# Redesigning a nanobody against a CarD-like/TRCF domain protein

The target is a CarD-like/TRCF RNAP-interacting domain-containing protein from Pseudoflavonifractor.

Target sequence: MFAVGDLIVYSETGVCRVEQVGAPPFDPKAKREYYTLSPLNSRETIYVPVDTQVFMRPILSRAAAEELISRLPEIQRAHVEGRDYRALAQQYREILETHRCEDLVQLIKLVYAKNQHKSRSGKKPSKVDQDYQRRSESLLHGELAAALEIPVESVPDYIHQRLQLKLEAEKNAG

Starting nanobody, numbered sequentially rather than by an antibody scheme: QVQLVESGGGLVQAEGSLRLSCLVSGDTYGGYIMGWYRQAPGKQREFVARINYKGDTDYADSVRGRFTISKDNSKKTLYLQMGSLQPEDTAVYYCRLYSFDDYWGQGTQVTVSS

All structures and mutation effects described here come from computational predictions, not measurements.

## The CDR loops and their polar surroundings

What happens when the binder's Arg50, which rests against target Leu167 from CDR2, changes to Pro? The modelled interaction gets much weaker, and no reliable placement of the nanobody emerges. Proline restricts the backbone and lacks an amide hydrogen, so it may distort the strand supporting CDR2.

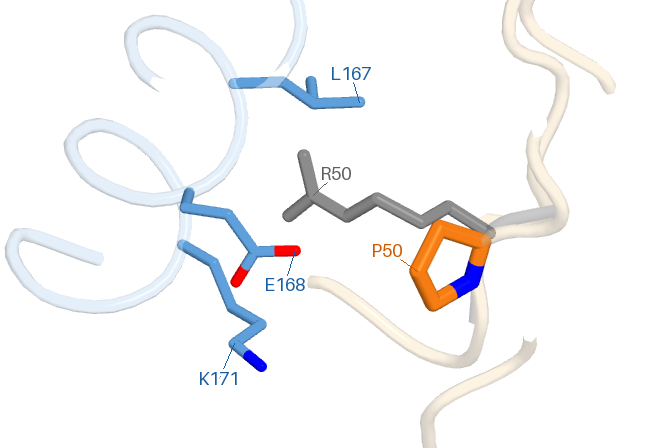
Arg50 to Pro, with the old side chain in gray, the new one in orange, and target Leu167, Glu168 and Lys171 in blue. In every panel, a dashed line is a polar contact in that particular model; only those that persist from model to model count as bonds in the text.

Gly26 in CDR1 only grazes target Gln116 and Arg120, so what does Gly26 to Ala do? The calculation disfavors it and leaves the binding geometry uncertain. The loop may need a backbone shape that glycine adopts more easily.

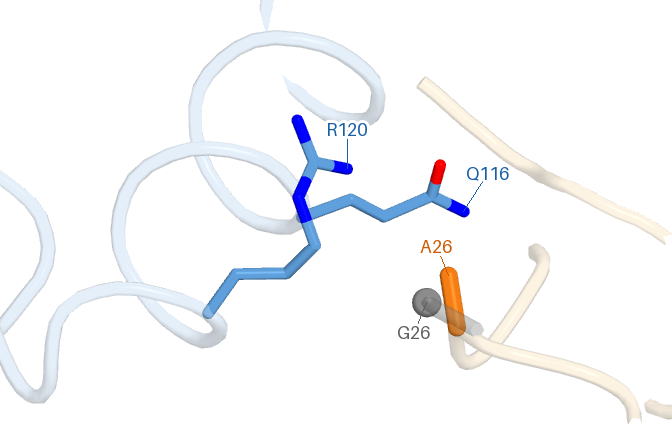
Gly26 to Ala, near target Gln116 and Arg120.

How does Arg96 to Val fare, given that this CDR3 arginine forms a salt bridge with target Glu170? It is expected to reduce affinity sharply. The complex can no longer be modelled with confidence, suggesting that the charge pair, which short, neutral valine cannot supply, helps position the binder.

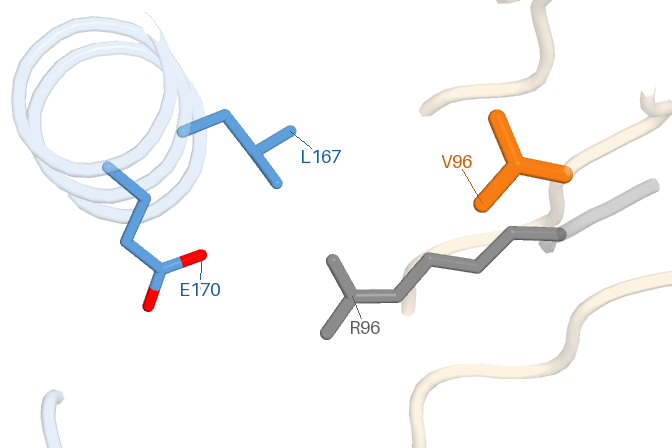
Arg96 to Val, with target Leu167 and Glu170.

What about Asp101 to Phe, replacing a CDR3 residue that lies against target Lys109 and forms a salt bridge with it? The modelled interaction gets much stronger, making this the best design so far. Phe101 still meets Lys109 and also reaches target Tyr112. Elsewhere, binder Gln3 contacts target Arg120, binder Asp27 settles against Tyr112, and the binder's Gly26 backbone hydrogen-bonds to target Gln116. Covering the lysine's hydrocarbon stem and the neighboring ring seems to be worth more than pairing with the charge.

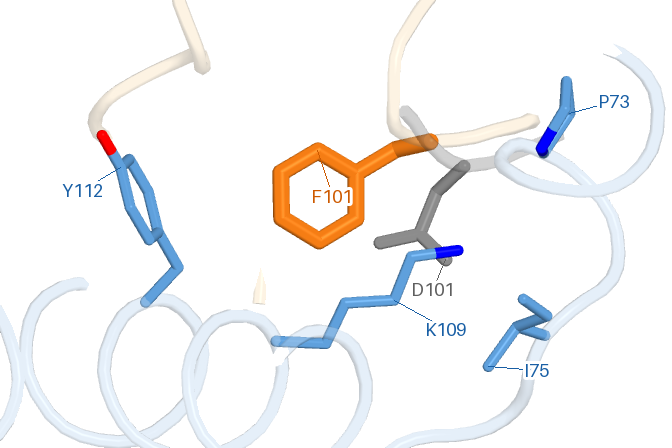
Asp101 to Phe, among target Pro73, Ile75, Lys109 and Tyr112.

## CDR1 beside target Tyr112

With Phe101 carried forward, what comes of Asp27 to Ser, where the aspartate leans on target Tyr112 and its backbone bonds to target Gln116? Predicted affinity falls. Serine only brushes those residues, perhaps because it is too small to keep this stretch of loop against the helix.

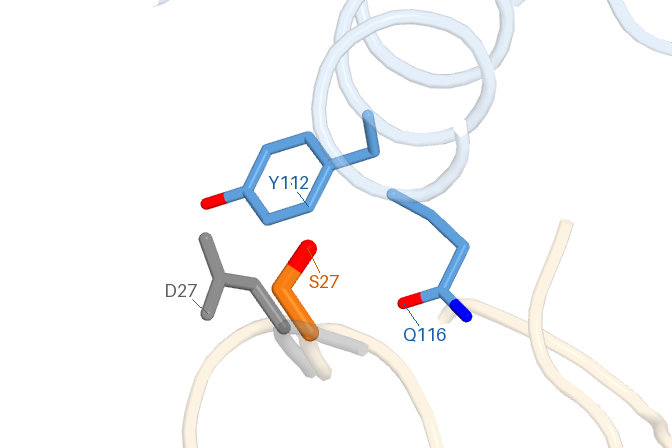
Asp27 to Ser, beside target Tyr112 and Gln116.

Does Thr28 to Ile matter, when this CDR1 threonine makes only glancing contact with target Tyr112? The calculation favors the mutation, and it joins Phe101 in the best design so far. Ile28 itself hardly meets Tyr112 either, but its neighbors adjust. Binder Asp27 trades packing against Tyr112 for a backbone hydrogen bond to it, binder Tyr29 moves its hydrogen bond from target His141 to Glu137, and binder Gly26 loses its bond to target Gln116. The benefit is probably indirect, through the shape of the loop.

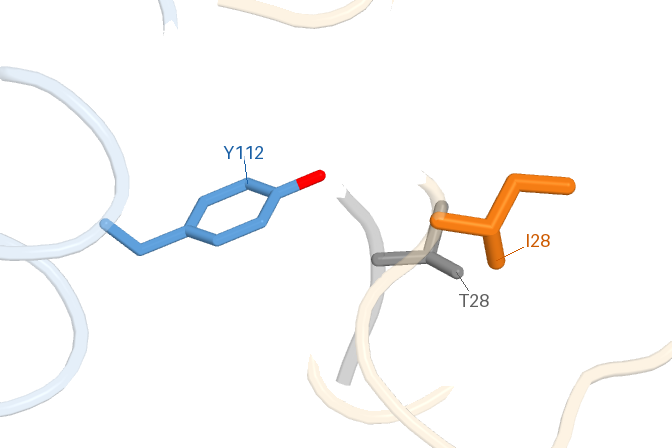
Thr28 to Ile, next to target Tyr112.

## CDR2 and the target's C-terminal region

Binder Tyr53 hydrogen-bonds to target Asp157 and lies against His160, so what follows from Tyr53 to Asn? The modelled interaction weakens. Asparagine keeps contact with His160 but loses the Asp157 bond, and a new backbone bond from binder Tyr32 to His160 does not compensate. From this round alone, either the missing ring or the missing bond could be responsible.

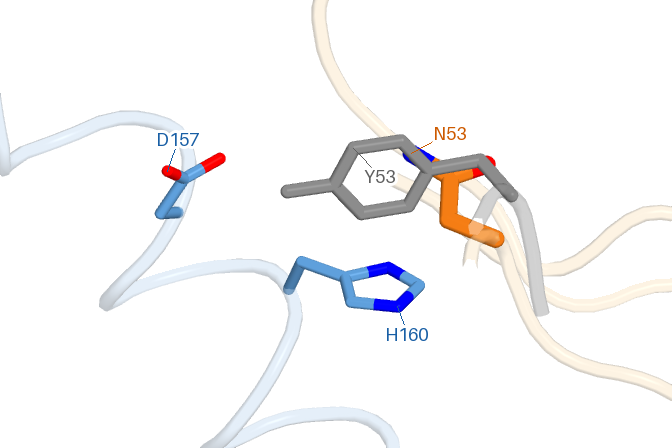
Tyr53 to Asn, with target Asp157 and His160.

What does Arg50 to Phe do at the binder position that touches target Leu167? Predicted affinity is about the same, and arginine stays. The ring rests on target Glu168 instead. A positive charge appears dispensable here, which supports a backbone explanation for the earlier proline result.

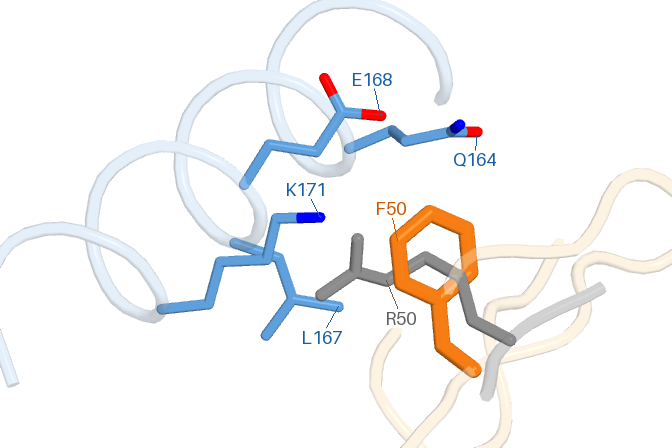
Arg50 to Phe, near target Gln164, Leu167, Glu168 and Lys171.

And Asp58 to Gln, which neutralizes the binder's salt-bridge partner for target Lys171? This is expected to reduce affinity. Glutamine merely skims target Glu168, so the lost charge pair is a plausible cause. CDR1 changes too: Asp27 loses its backbone bond to target Tyr112, while Tyr29 leaves target Ile108 and switches its bond from Glu137 back to His141.

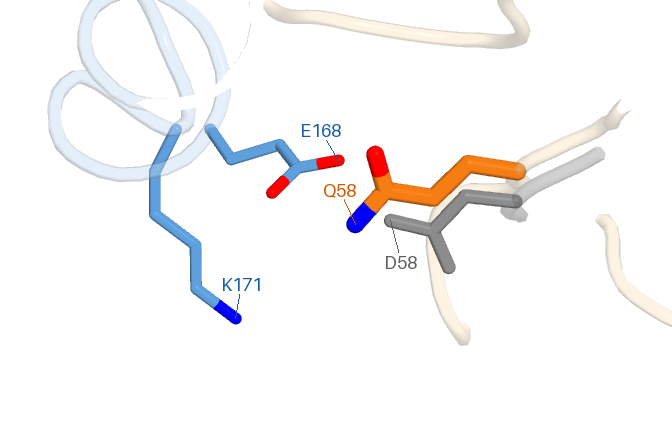
Asp58 to Gln, with target Glu168 and Lys171.

## The surface around target Ile108

How does the design respond to Tyr29 to Val, given that this CDR1 tyrosine touches target Ile108, Tyr112 and Glu137 and hydrogen-bonds to the last? The calculation disfavors it. Valine retains only the Tyr112 contact, apparently lacking both the length to span the site and a group to bond with the glutamate.

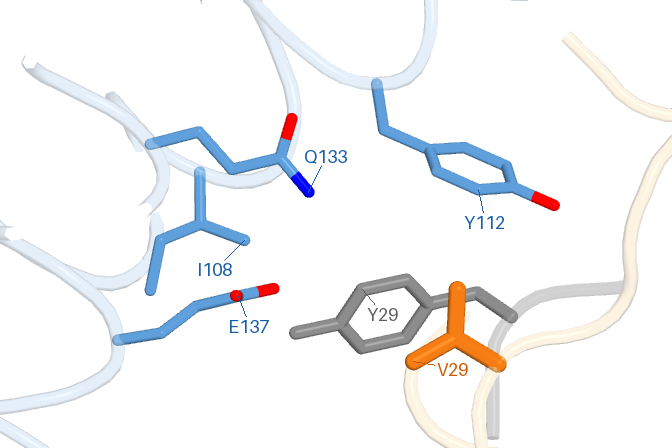
Tyr29 to Val, among target Ile108, Tyr112, Gln133 and Glu137.

In CDR3, Phe100 sits among target Leu72, Val105, Ile108 and Lys109, with a backbone bond to that lysine, so what does Phe100 to Trp bring? It is expected to enhance affinity, and the best design so far now carries Trp100 alongside Ile28 and Phe101. Tryptophan keeps those contacts and extends to target Leu140 and Ile159, while binder Arg50 picks up target Glu168. The larger ring probably fills hydrophobic space that phenylalanine leaves empty.

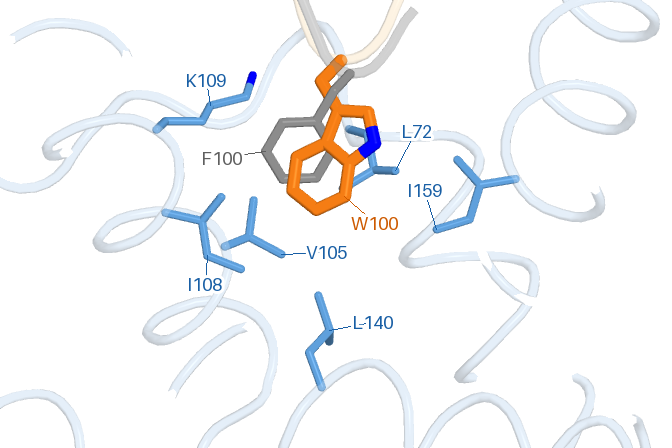
Phe100 to Trp, with target Leu72, Val105, Ile108, Lys109, Leu140 and Ile159.

What about Tyr29 to Arg, where the binder's tyrosine now rests on target Ile108 and Tyr112 and bonds to Glu137? The modelled interaction gets weaker. Arginine could in principle pair with the glutamate, yet it contacts only Tyr112. Binder Asp27 loses its backbone bonds to target Tyr112 and Gln116, and new contacts elsewhere, including those from binder Val2 and Tyr103 to Gln116, do not make up the difference. Length and charge seem a poor substitute for the phenol ring.

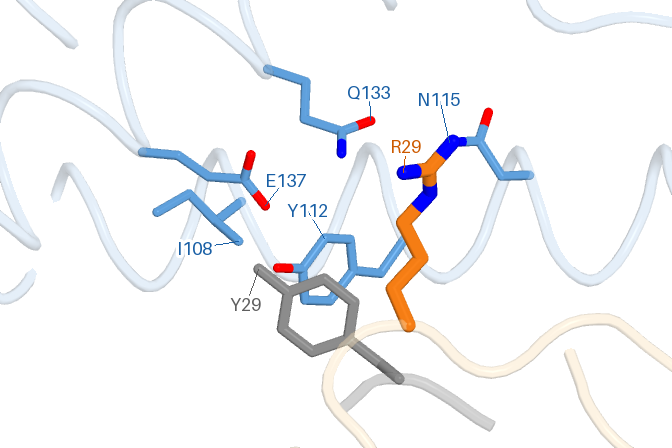
Tyr29 to Arg, near target Ile108, Tyr112, Asn115, Gln133 and Glu137.

## Along the target helices bearing His160 and Tyr112

What is the effect of Gly31 to Pro, at a CDR1 position that scarcely reaches target His160? The calculation is essentially indifferent, so glycine remains. Proline lies against target Pro156 and His160, while binder Arg50 loses contact with target Glu168. The loop seems to tolerate the rigid residue, but the added contacts bring no clear gain.

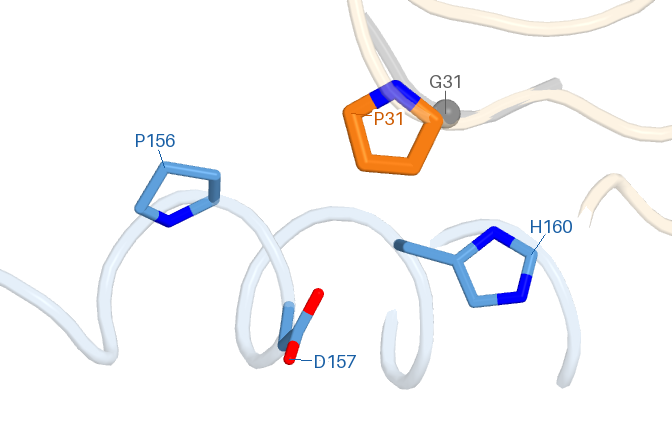
Gly31 to Pro, beside target Pro156, Asp157 and His160.

How does Tyr29 to Leu compare, again replacing the binder residue that contacts target Ile108, Tyr112 and Glu137? Expected affinity drops. Leucine touches Tyr112 and forms a backbone bond with it, but misses Ile108 and Glu137. Valine and arginine miss them too, suggesting that tyrosine's value lies in combining a nonpolar ring with a hydrogen-bonding tip.

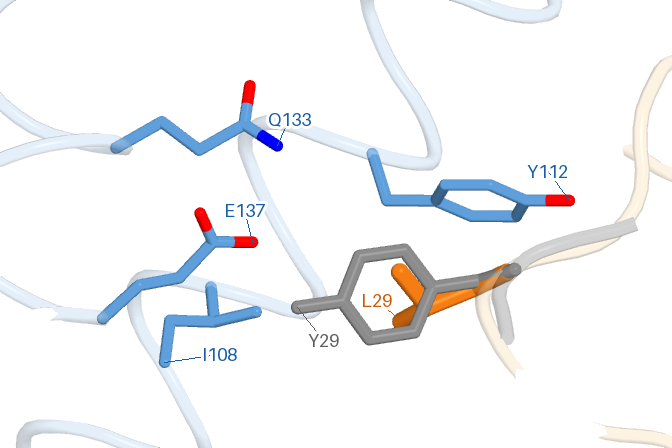
Tyr29 to Leu, with target Ile108, Tyr112, Gln133 and Glu137.

What happens with Tyr53 to Phe, which removes the hydroxyl from the CDR2 residue that bonds to target Asp157 and leans on His160? The modelled interaction holds about steady, and tyrosine is retained. Phenylalanine loses the bond but stays against His160. Since asparagine loses the same bond and is disfavored, the ring is probably the more important feature.

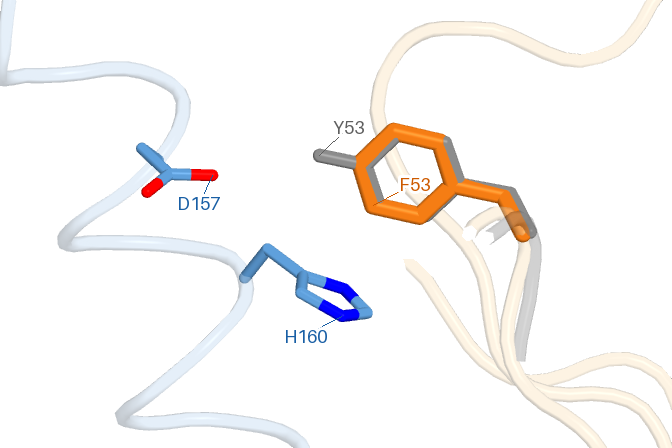
Tyr53 to Phe, facing target Asp157 and His160.

Binder Phe101 covers target Lys109 and Tyr112, so how does Phe101 to Leu turn out? The calculation strongly disfavors it. Leucine touches both residues and target Ile108 as well, but the nanobody shifts position. Binder Asp27 loses its backbone bonds to the target, and binder Tyr29 leaves Ile108 and meets target Asp157. Hydrophobicity alone appears insufficient, and the flat ring may help set the binder's orientation.

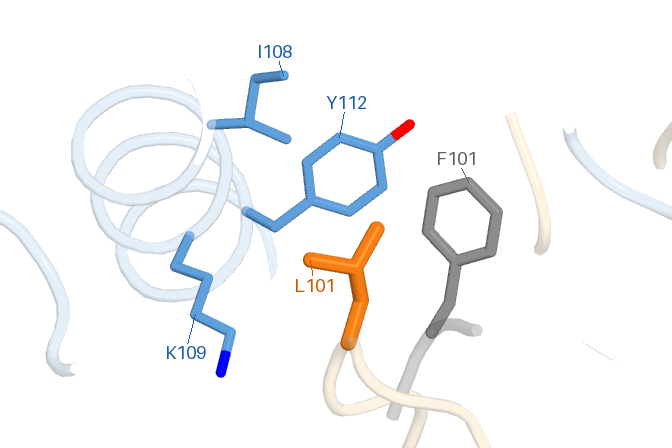
Phe101 to Leu, with the old binder overlaid on the new pose beside target Ile108, Lys109 and Tyr112.

What does Tyr53 to Pro do at the binder's contact with target Asp157 and His160? It is expected to reduce affinity greatly. Proline finds no consistent partner, and the nanobody moves, losing the Asp27 backbone bonds and the contact between its Tyr29 and target Ile108. Binder Tyr32 now meets His160, but losing the aromatic ring while constraining the CDR2 backbone probably costs far more.

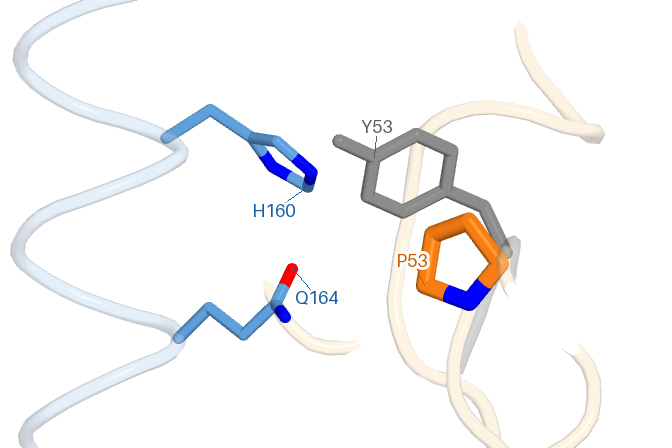
Tyr53 to Pro, with the old binder overlaid on the new pose near target His160 and Gln164.

## The whole interface

The best design overall combines Thr28 to Ile, Phe100 to Trp and Asp101 to Phe. Its modelled interaction is much stronger than that of the starting nanobody, and its interface is predicted with confidence.

Final sequence: QVQLVESGGGLVQAEGSLRLSCLVSGDIYGGYIMGWYRQAPGKQREFVARINYKGDTDYADSVRGRFTISKDNSKKTLYLQMGSLQPEDTAVYYCRLYSWFDYWGQGTQVTVSS

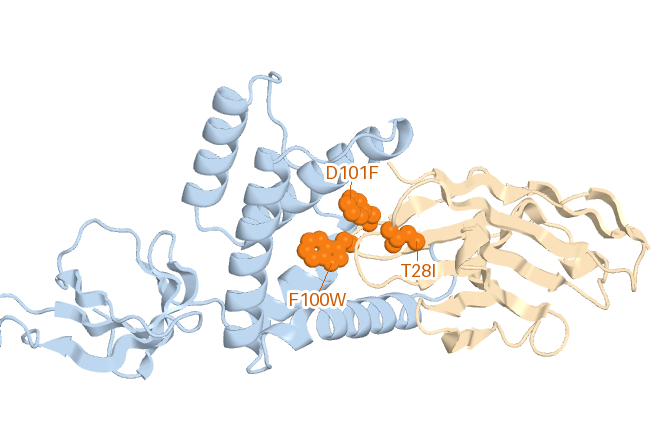
The final complex, with the target in pale blue, the binder in pale orange and the side chains that differ from the start as orange spheres.

What does this target want from a binder? The predictions favor aromatic residues in CDR3: tryptophan at 100 to reach the hydrophobic patch that includes target Leu140 and Ile159, and phenylalanine at 101 against target Lys109 and Tyr112. In CDR1 they favor Gly26, Asp27 and Ile28, probably for loop shape, and Tyr29 to span target Ile108 and Glu137. In CDR2, either tyrosine or phenylalanine at 53 suits target His160.

They also favor keeping the binder's Arg96, opposite target Glu170, and its Asp58, although the latter's salt bridge is not among the final contacts. Binder Ile33, Asn52, Lys54 and Tyr98 contact the target too, but no round tests them.

The calculations argue against proline at 50 or 53, against trading the rings at 29, 53 or 101 for the nonaromatic residues tried, and against treating all salt bridges alike: the charged residue is preferred at 96, whereas a ring does far better at 101.